Sequence changes in a minibinder against a helix-turn-helix regulator

The target was a helix-turn-helix transcriptional regulator from a Thermoplasmata archaeon.

Target sequence: MPASKPTPPTEVPEPVPSVDSASLGERIASELELLARNVDVLQRLSGKSPIGIIRLSEALNLPIHKVRYSLHLLEREGVVQPSADGAVVTDQTVQYWEALHTSLDRMTTLIQQLKEQTDKQRALGANRKGY

Starting binder sequence: SKRKEIMAELARMGIEGNLPEKKYTEFDYIYESLSDGKITAQEAIDKVEEMIKRGDSPELREILKTLKELME

Every structure and every change in binding described here was predicted by computation, and none was checked by experiment.

The first trial changed binder Glu21 to Phe, which lowered predicted affinity. Neither the starting design nor the variant could be placed reliably on the target, so no contacts explained why an aromatic ring fared worse at this spot in the second helix. The starting design remained the parent sequence, the best design so far and the basis for the next mutation.

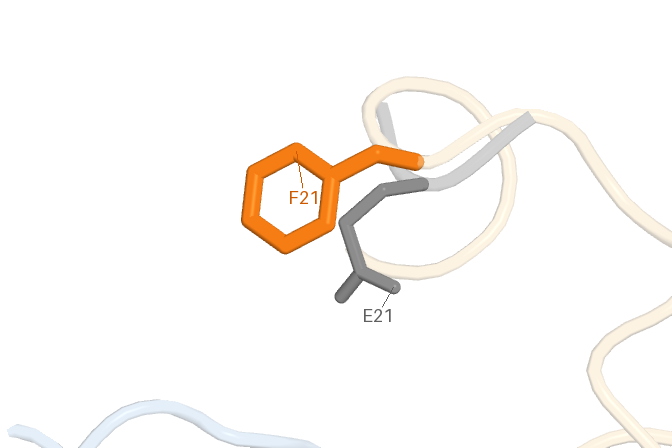
Glu21 to Phe, with the old side chain in gray and the new in orange; target residues, otherwise blue, are too distant to appear. These views use one predicted model apiece and draw its polar contacts as dashes; the description keeps to bonds found in a majority of the models.

Relative to the parent sequence, Ala11 to Phe made a far better predicted binder. The design now took a defined position, with the new ring reaching from the first helix to target Ile53, Pro82, Gly86 and Ala87. A large, flat side chain probably anchored the binder by covering a nonpolar patch that alanine's methyl group could not. Phe11 was carried forward.

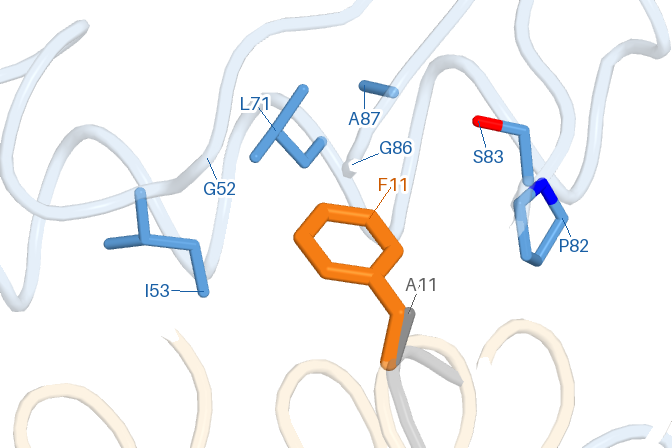
Ala11 to Phe, with target residues including Ile53, Pro82, Gly86 and Ala87.

Glu32 to Asp gave what was predicted to be a poorer binder, and it was dropped. Binder Glu32 had rested against target Gly52 and Ile54 and hydrogen-bonded to the backbone of Ile53 and Ile54. Aspartate kept only the packing against Ile54, and binder Tyr31 and Ser35 also lost hydrogen bonds. The charge was unchanged, which suggested that the shorter side chain could not reach as well.

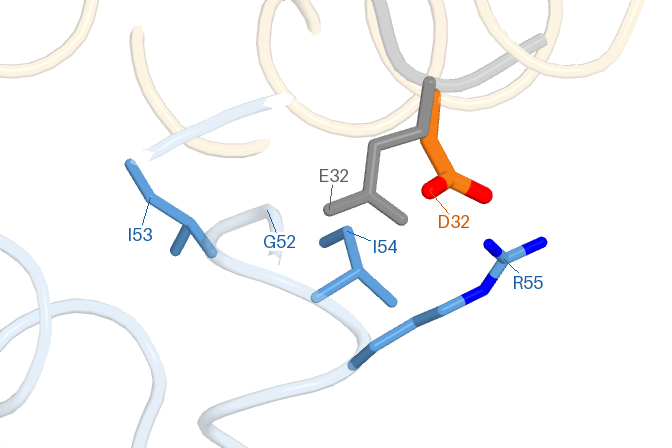
Glu32 to Asp, with target Gly52, Ile53, Ile54 and Arg55.

For the Ala8 to Thr variant, predicted affinity was similar to that of the parent sequence. Threonine preserved the packing against target Pro82 and Ser83 and added a hydrogen bond to the backbone of Ala84, while binder Tyr31 lost its bond to the backbone of target Ser83. The gain and loss may have cancelled, and Ala8 stayed.

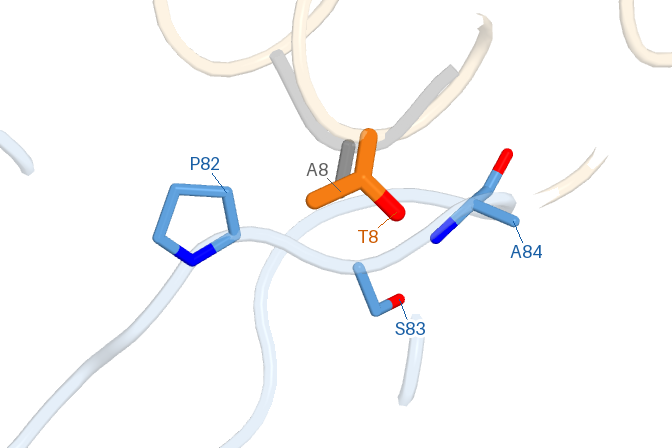
Ala8 to Thr, with target Pro82, Ser83 and Ala84.

Changing Tyr29 to Lys left predicted affinity about the same, and Tyr29 was retained. Both side chains lay against target Ile54, lysine presumably through its hydrocarbon stem. Binder Glu32 meanwhile lost its backbone hydrogen bonds and its contact with target Gly52 at no evident cost, so those losses alone may not have explained the earlier aspartate result.

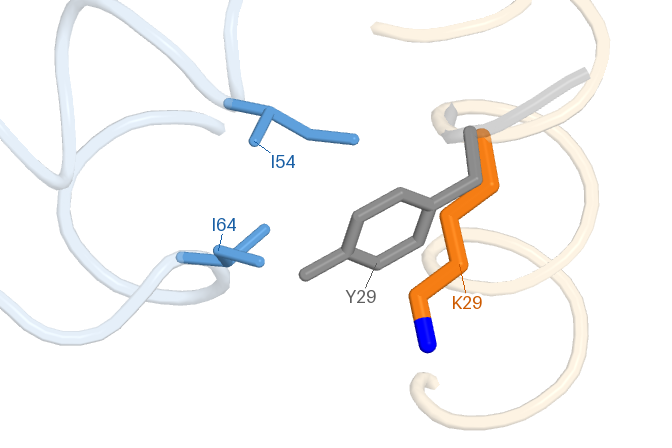
Tyr29 to Lys, with target Ile54 and Ile64.

Compared with the parent sequence, Pro20 to His made a poorer predicted binder and was set aside. This loop proline had no lasting contact with the target, whereas histidine leaned on target Arg68 and Tyr69. However, neighboring binder Glu21 lost its salt bridge to target Arg68 and its packing against His65, and binder Ala8 left target Pro82. The new contacts may have displaced better ones, or the loop may have needed proline's stiffness.

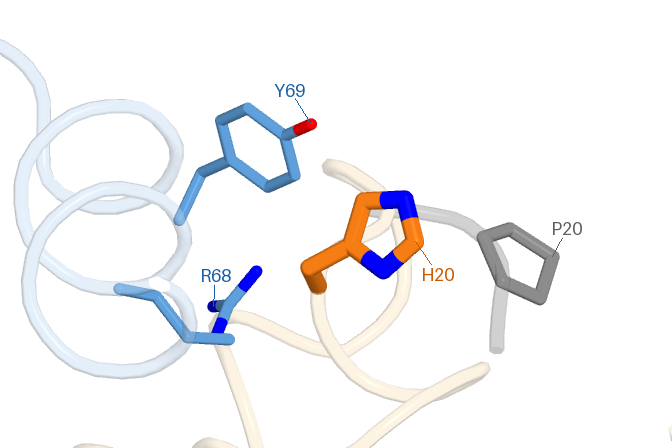
Pro20 to His, with target Arg68 and Tyr69.

With Phe11 changed to Ile, the design was expected to bind far more weakly. The ring had touched target Ile53, Pro82, Gly86 and Ala87, and without it the binder no longer had a dependable placement. Isoleucine is also hydrophobic, but smaller and branched. Together with the alanine of the starting design, this pointed to a need for the ring's size and shape, and Phe11 was kept.

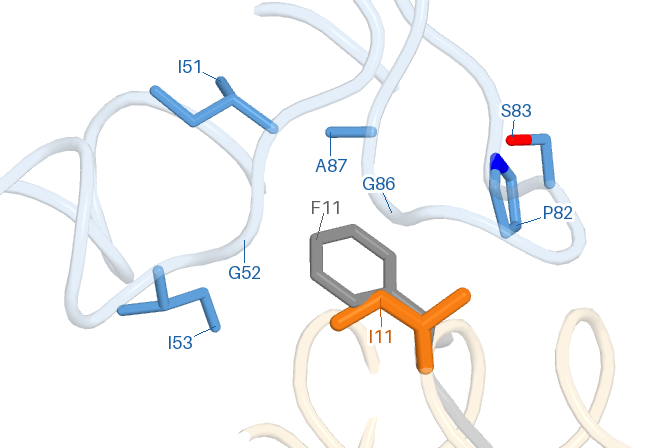
Phe11 to Ile, with target residues including Ile53, Pro82, Gly86 and Ala87.

The Asp28 to Glu variant had much lower computed affinity than the parent sequence and was discarded. Both acids packed against target Ile53 and Ile54, but only aspartate formed a salt bridge with Arg68. Hydrogen bonds also disappeared between the backbone of binder Gly14 and target Arg68, and between binder Tyr31 and target Ser83 and Gly86. The extra methylene group probably put the charge in the wrong place and disturbed the wider fit.

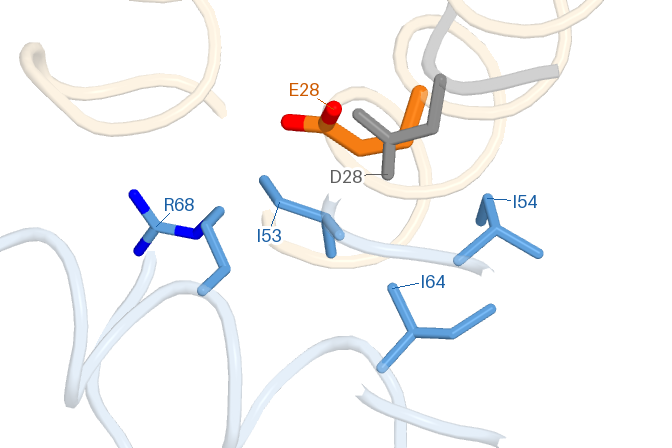
Asp28 to Glu, with target Ile53, Ile54, Ile64 and Arg68.

Mutating Glu32 to Arg sharply reduced predicted affinity. Glutamate had sat against target Gly52, Ile53 and Ile54, while the arginine variant found no reliable position. Those residues lay at the start of a target helix, where exposed backbone NH groups generally favor a negative charge, and target Arg55 was next along the chain. A bulky positive side chain was probably a poor match for both, and Glu32 remained.

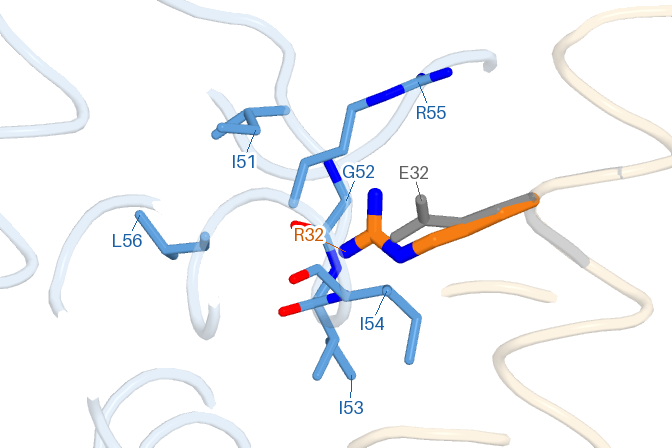
Glu32 to Arg, with target residues Ile51 through Leu56.

Against the parent sequence, Tyr24 to Phe made a roughly equivalent predicted binder. Either ring lay against target Arg68, and no other contacts changed. The tyrosine hydroxyl therefore seemed to contribute little, and the mutation was not adopted.

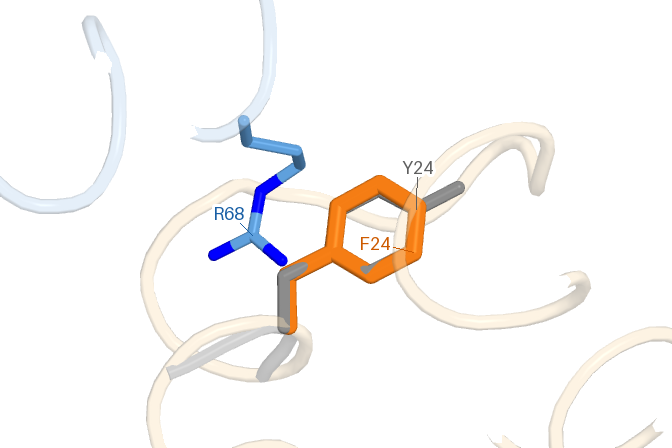
Tyr24 to Phe, with target Arg68.

Asn18 to Tyr in the binder was predicted to weaken binding, so Asn18 stayed. Neither residue made a persistent contact with the target from this loop position, and the contacts did not explain the result.

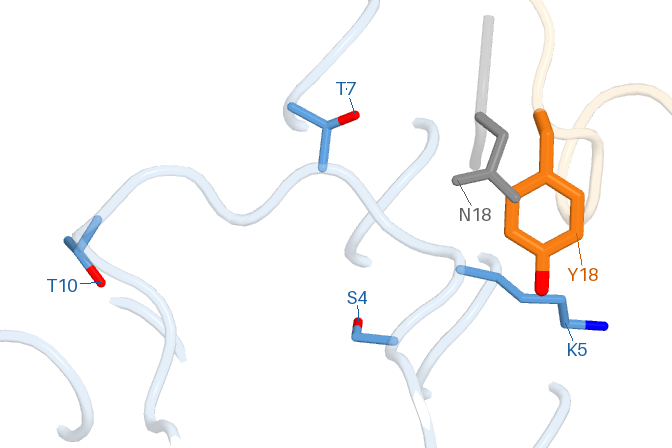
Asn18 to Tyr, with target Ser4, Lys5, Thr7 and Thr10.

For the Tyr24 to Asn variant, predicted affinity was higher, and it became the parent sequence. Asparagine still touched target Arg68, but the surrounding contacts shifted. Binder Thr25 gained a hydrogen bond to that arginine, binder Tyr29 reached target Ile64, and binder Glu32 bonded to the backbone of target Arg55. In exchange, binder Gly14 and Ile15 lost backbone hydrogen bonds to target Arg68 and His72, respectively, and binder Asp28 left target Ile53. Since the two aromatic residues had performed alike, a smaller polar side chain may have let the second helix settle more favorably.

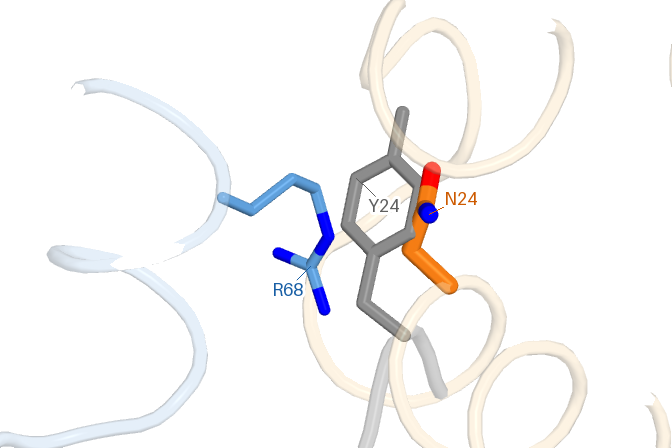
Tyr24 to Asn, with target Arg68.

Changing Thr25 to Asp raised predicted affinity and was carried forward as well. Threonine's hydrogen bond to target Arg68 gave way to a salt bridge, and aspartate also packed against target Ile64. Binder Glu32 gained contact with target Gly52 and a hydrogen bond to the backbone of Ile53. With binder Asp25 and Asp28 now sharing the same arginine, better charge pairing was a plausible source of the improvement.

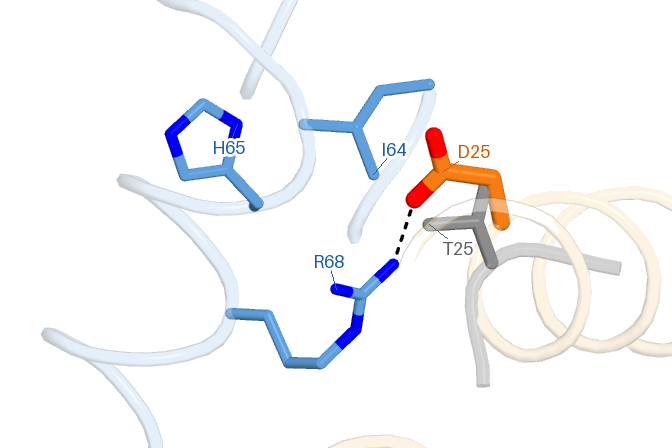
Thr25 to Asp, with target Ile64, His65 and Arg68.

Relative to this parent sequence, Glu16 to Trp made a far poorer predicted binder and was rejected. Glutamate had only grazed target His72, whereas tryptophan packed against and hydrogen-bonded to both His72 and Glu75. Binder Arg12 even gained a salt bridge to target Glu75. But binder Ile15 moved from target Ile53 and Glu75 to His72, and binder Tyr31 lost its bond to target Gly86. Accommodating the large ring apparently cost more than its new contacts returned.

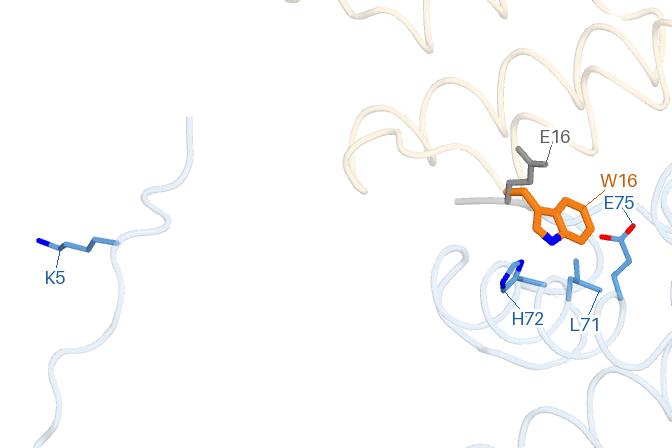
Glu16 to Trp, with target Lys5, Leu71, His72 and Glu75.

Tyr31 to Lys gave a design expected to bind less well than the parent sequence. Tyrosine had hydrogen-bonded to the backbone of target Ala84 and Gly86, but lysine held no consistent contact. Binder Ser35 picked up a bond to target Ala84, while binder Ala8 lost its contact with target Pro82. A rigid ring probably presented its hydroxyl to this target loop in a way that flexible lysine could not imitate, and Tyr31 was kept.

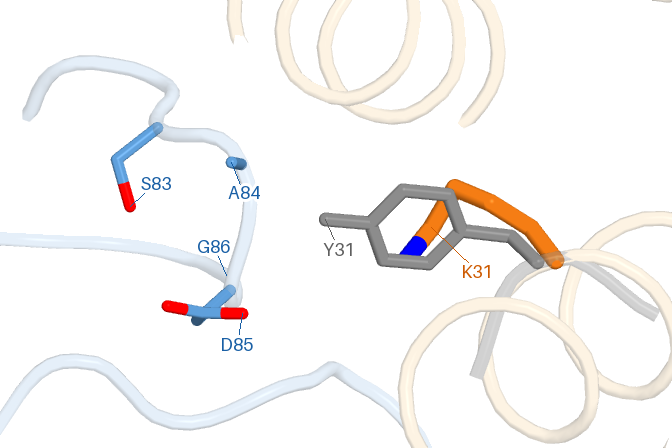
Tyr31 to Lys, with target Ser83, Ala84, Asp85 and Gly86.

The Asp28 to Leu variant had far lower predicted affinity and was not kept. Leucine touched target Ile53 but gave up the salt bridge to Arg68. Binder Ile15 again left target Ile53 and Glu75, gaining contacts with His72 and Arg68, and binder Ala8 parted from target Pro82. Glutamate and leucine had both lost the salt bridge and both fared badly, suggesting that position 28 needed a negative charge at aspartate's length.

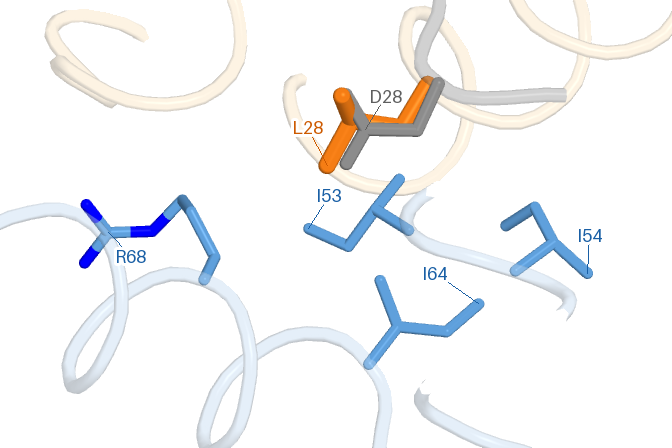
Asp28 to Leu, with target Ile53, Ile54, Ile64 and Arg68.

The best design overall combined Ala11 to Phe, Tyr24 to Asn and Thr25 to Asp. It was predicted to bind far better than the starting design, and its interface was modelled with confidence.

Final binder sequence: SKRKEIMAELFRMGIEGNLPEKKNDEFDYIYESLSDGKITAQEAIDKVEEMIKRGDSPELREILKTLKELME

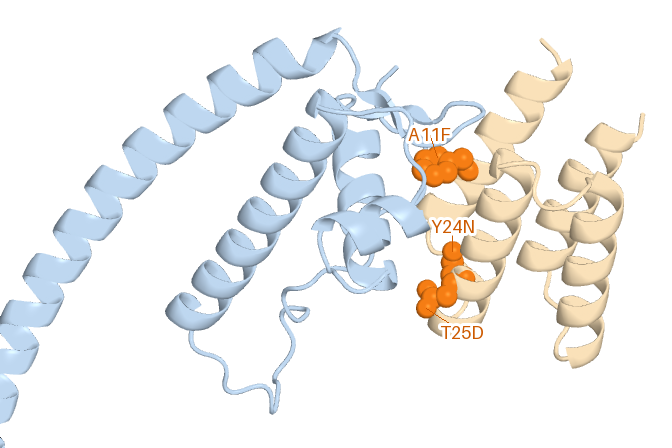
The final complex, with the target in pale blue, the binder in pale orange, and binder Phe11, Asn24 and Asp25 as orange spheres.

On the binder's first helix, the predictions favored a large aromatic anchor, Phe11, against target Ile53, Pro82, Gly86 and Ala87. Binder Ala8 and Ile15 added nonpolar packing on either side of it. On the second helix, they favored short acids at positions 25 and 28 to pair with target Arg68, and asparagine over an aromatic ring at position 24. They also favored binder Tyr31 for hydrogen bonding to the target loop at Ala84 and Gly86, and binder Glu32 for its reach and charge at the start of the target helix bearing Arg55.

The changes to avoid, according to the predictions, were shrinking the anchor, altering the length or charge of the acids at binder positions 28 and 32, putting lysine at position 31, and adding bulky rings at positions 16, 18, 20 or 21. Several such mutations made new contacts and still lowered predicted affinity, so each added contact had to be weighed against what it displaced elsewhere.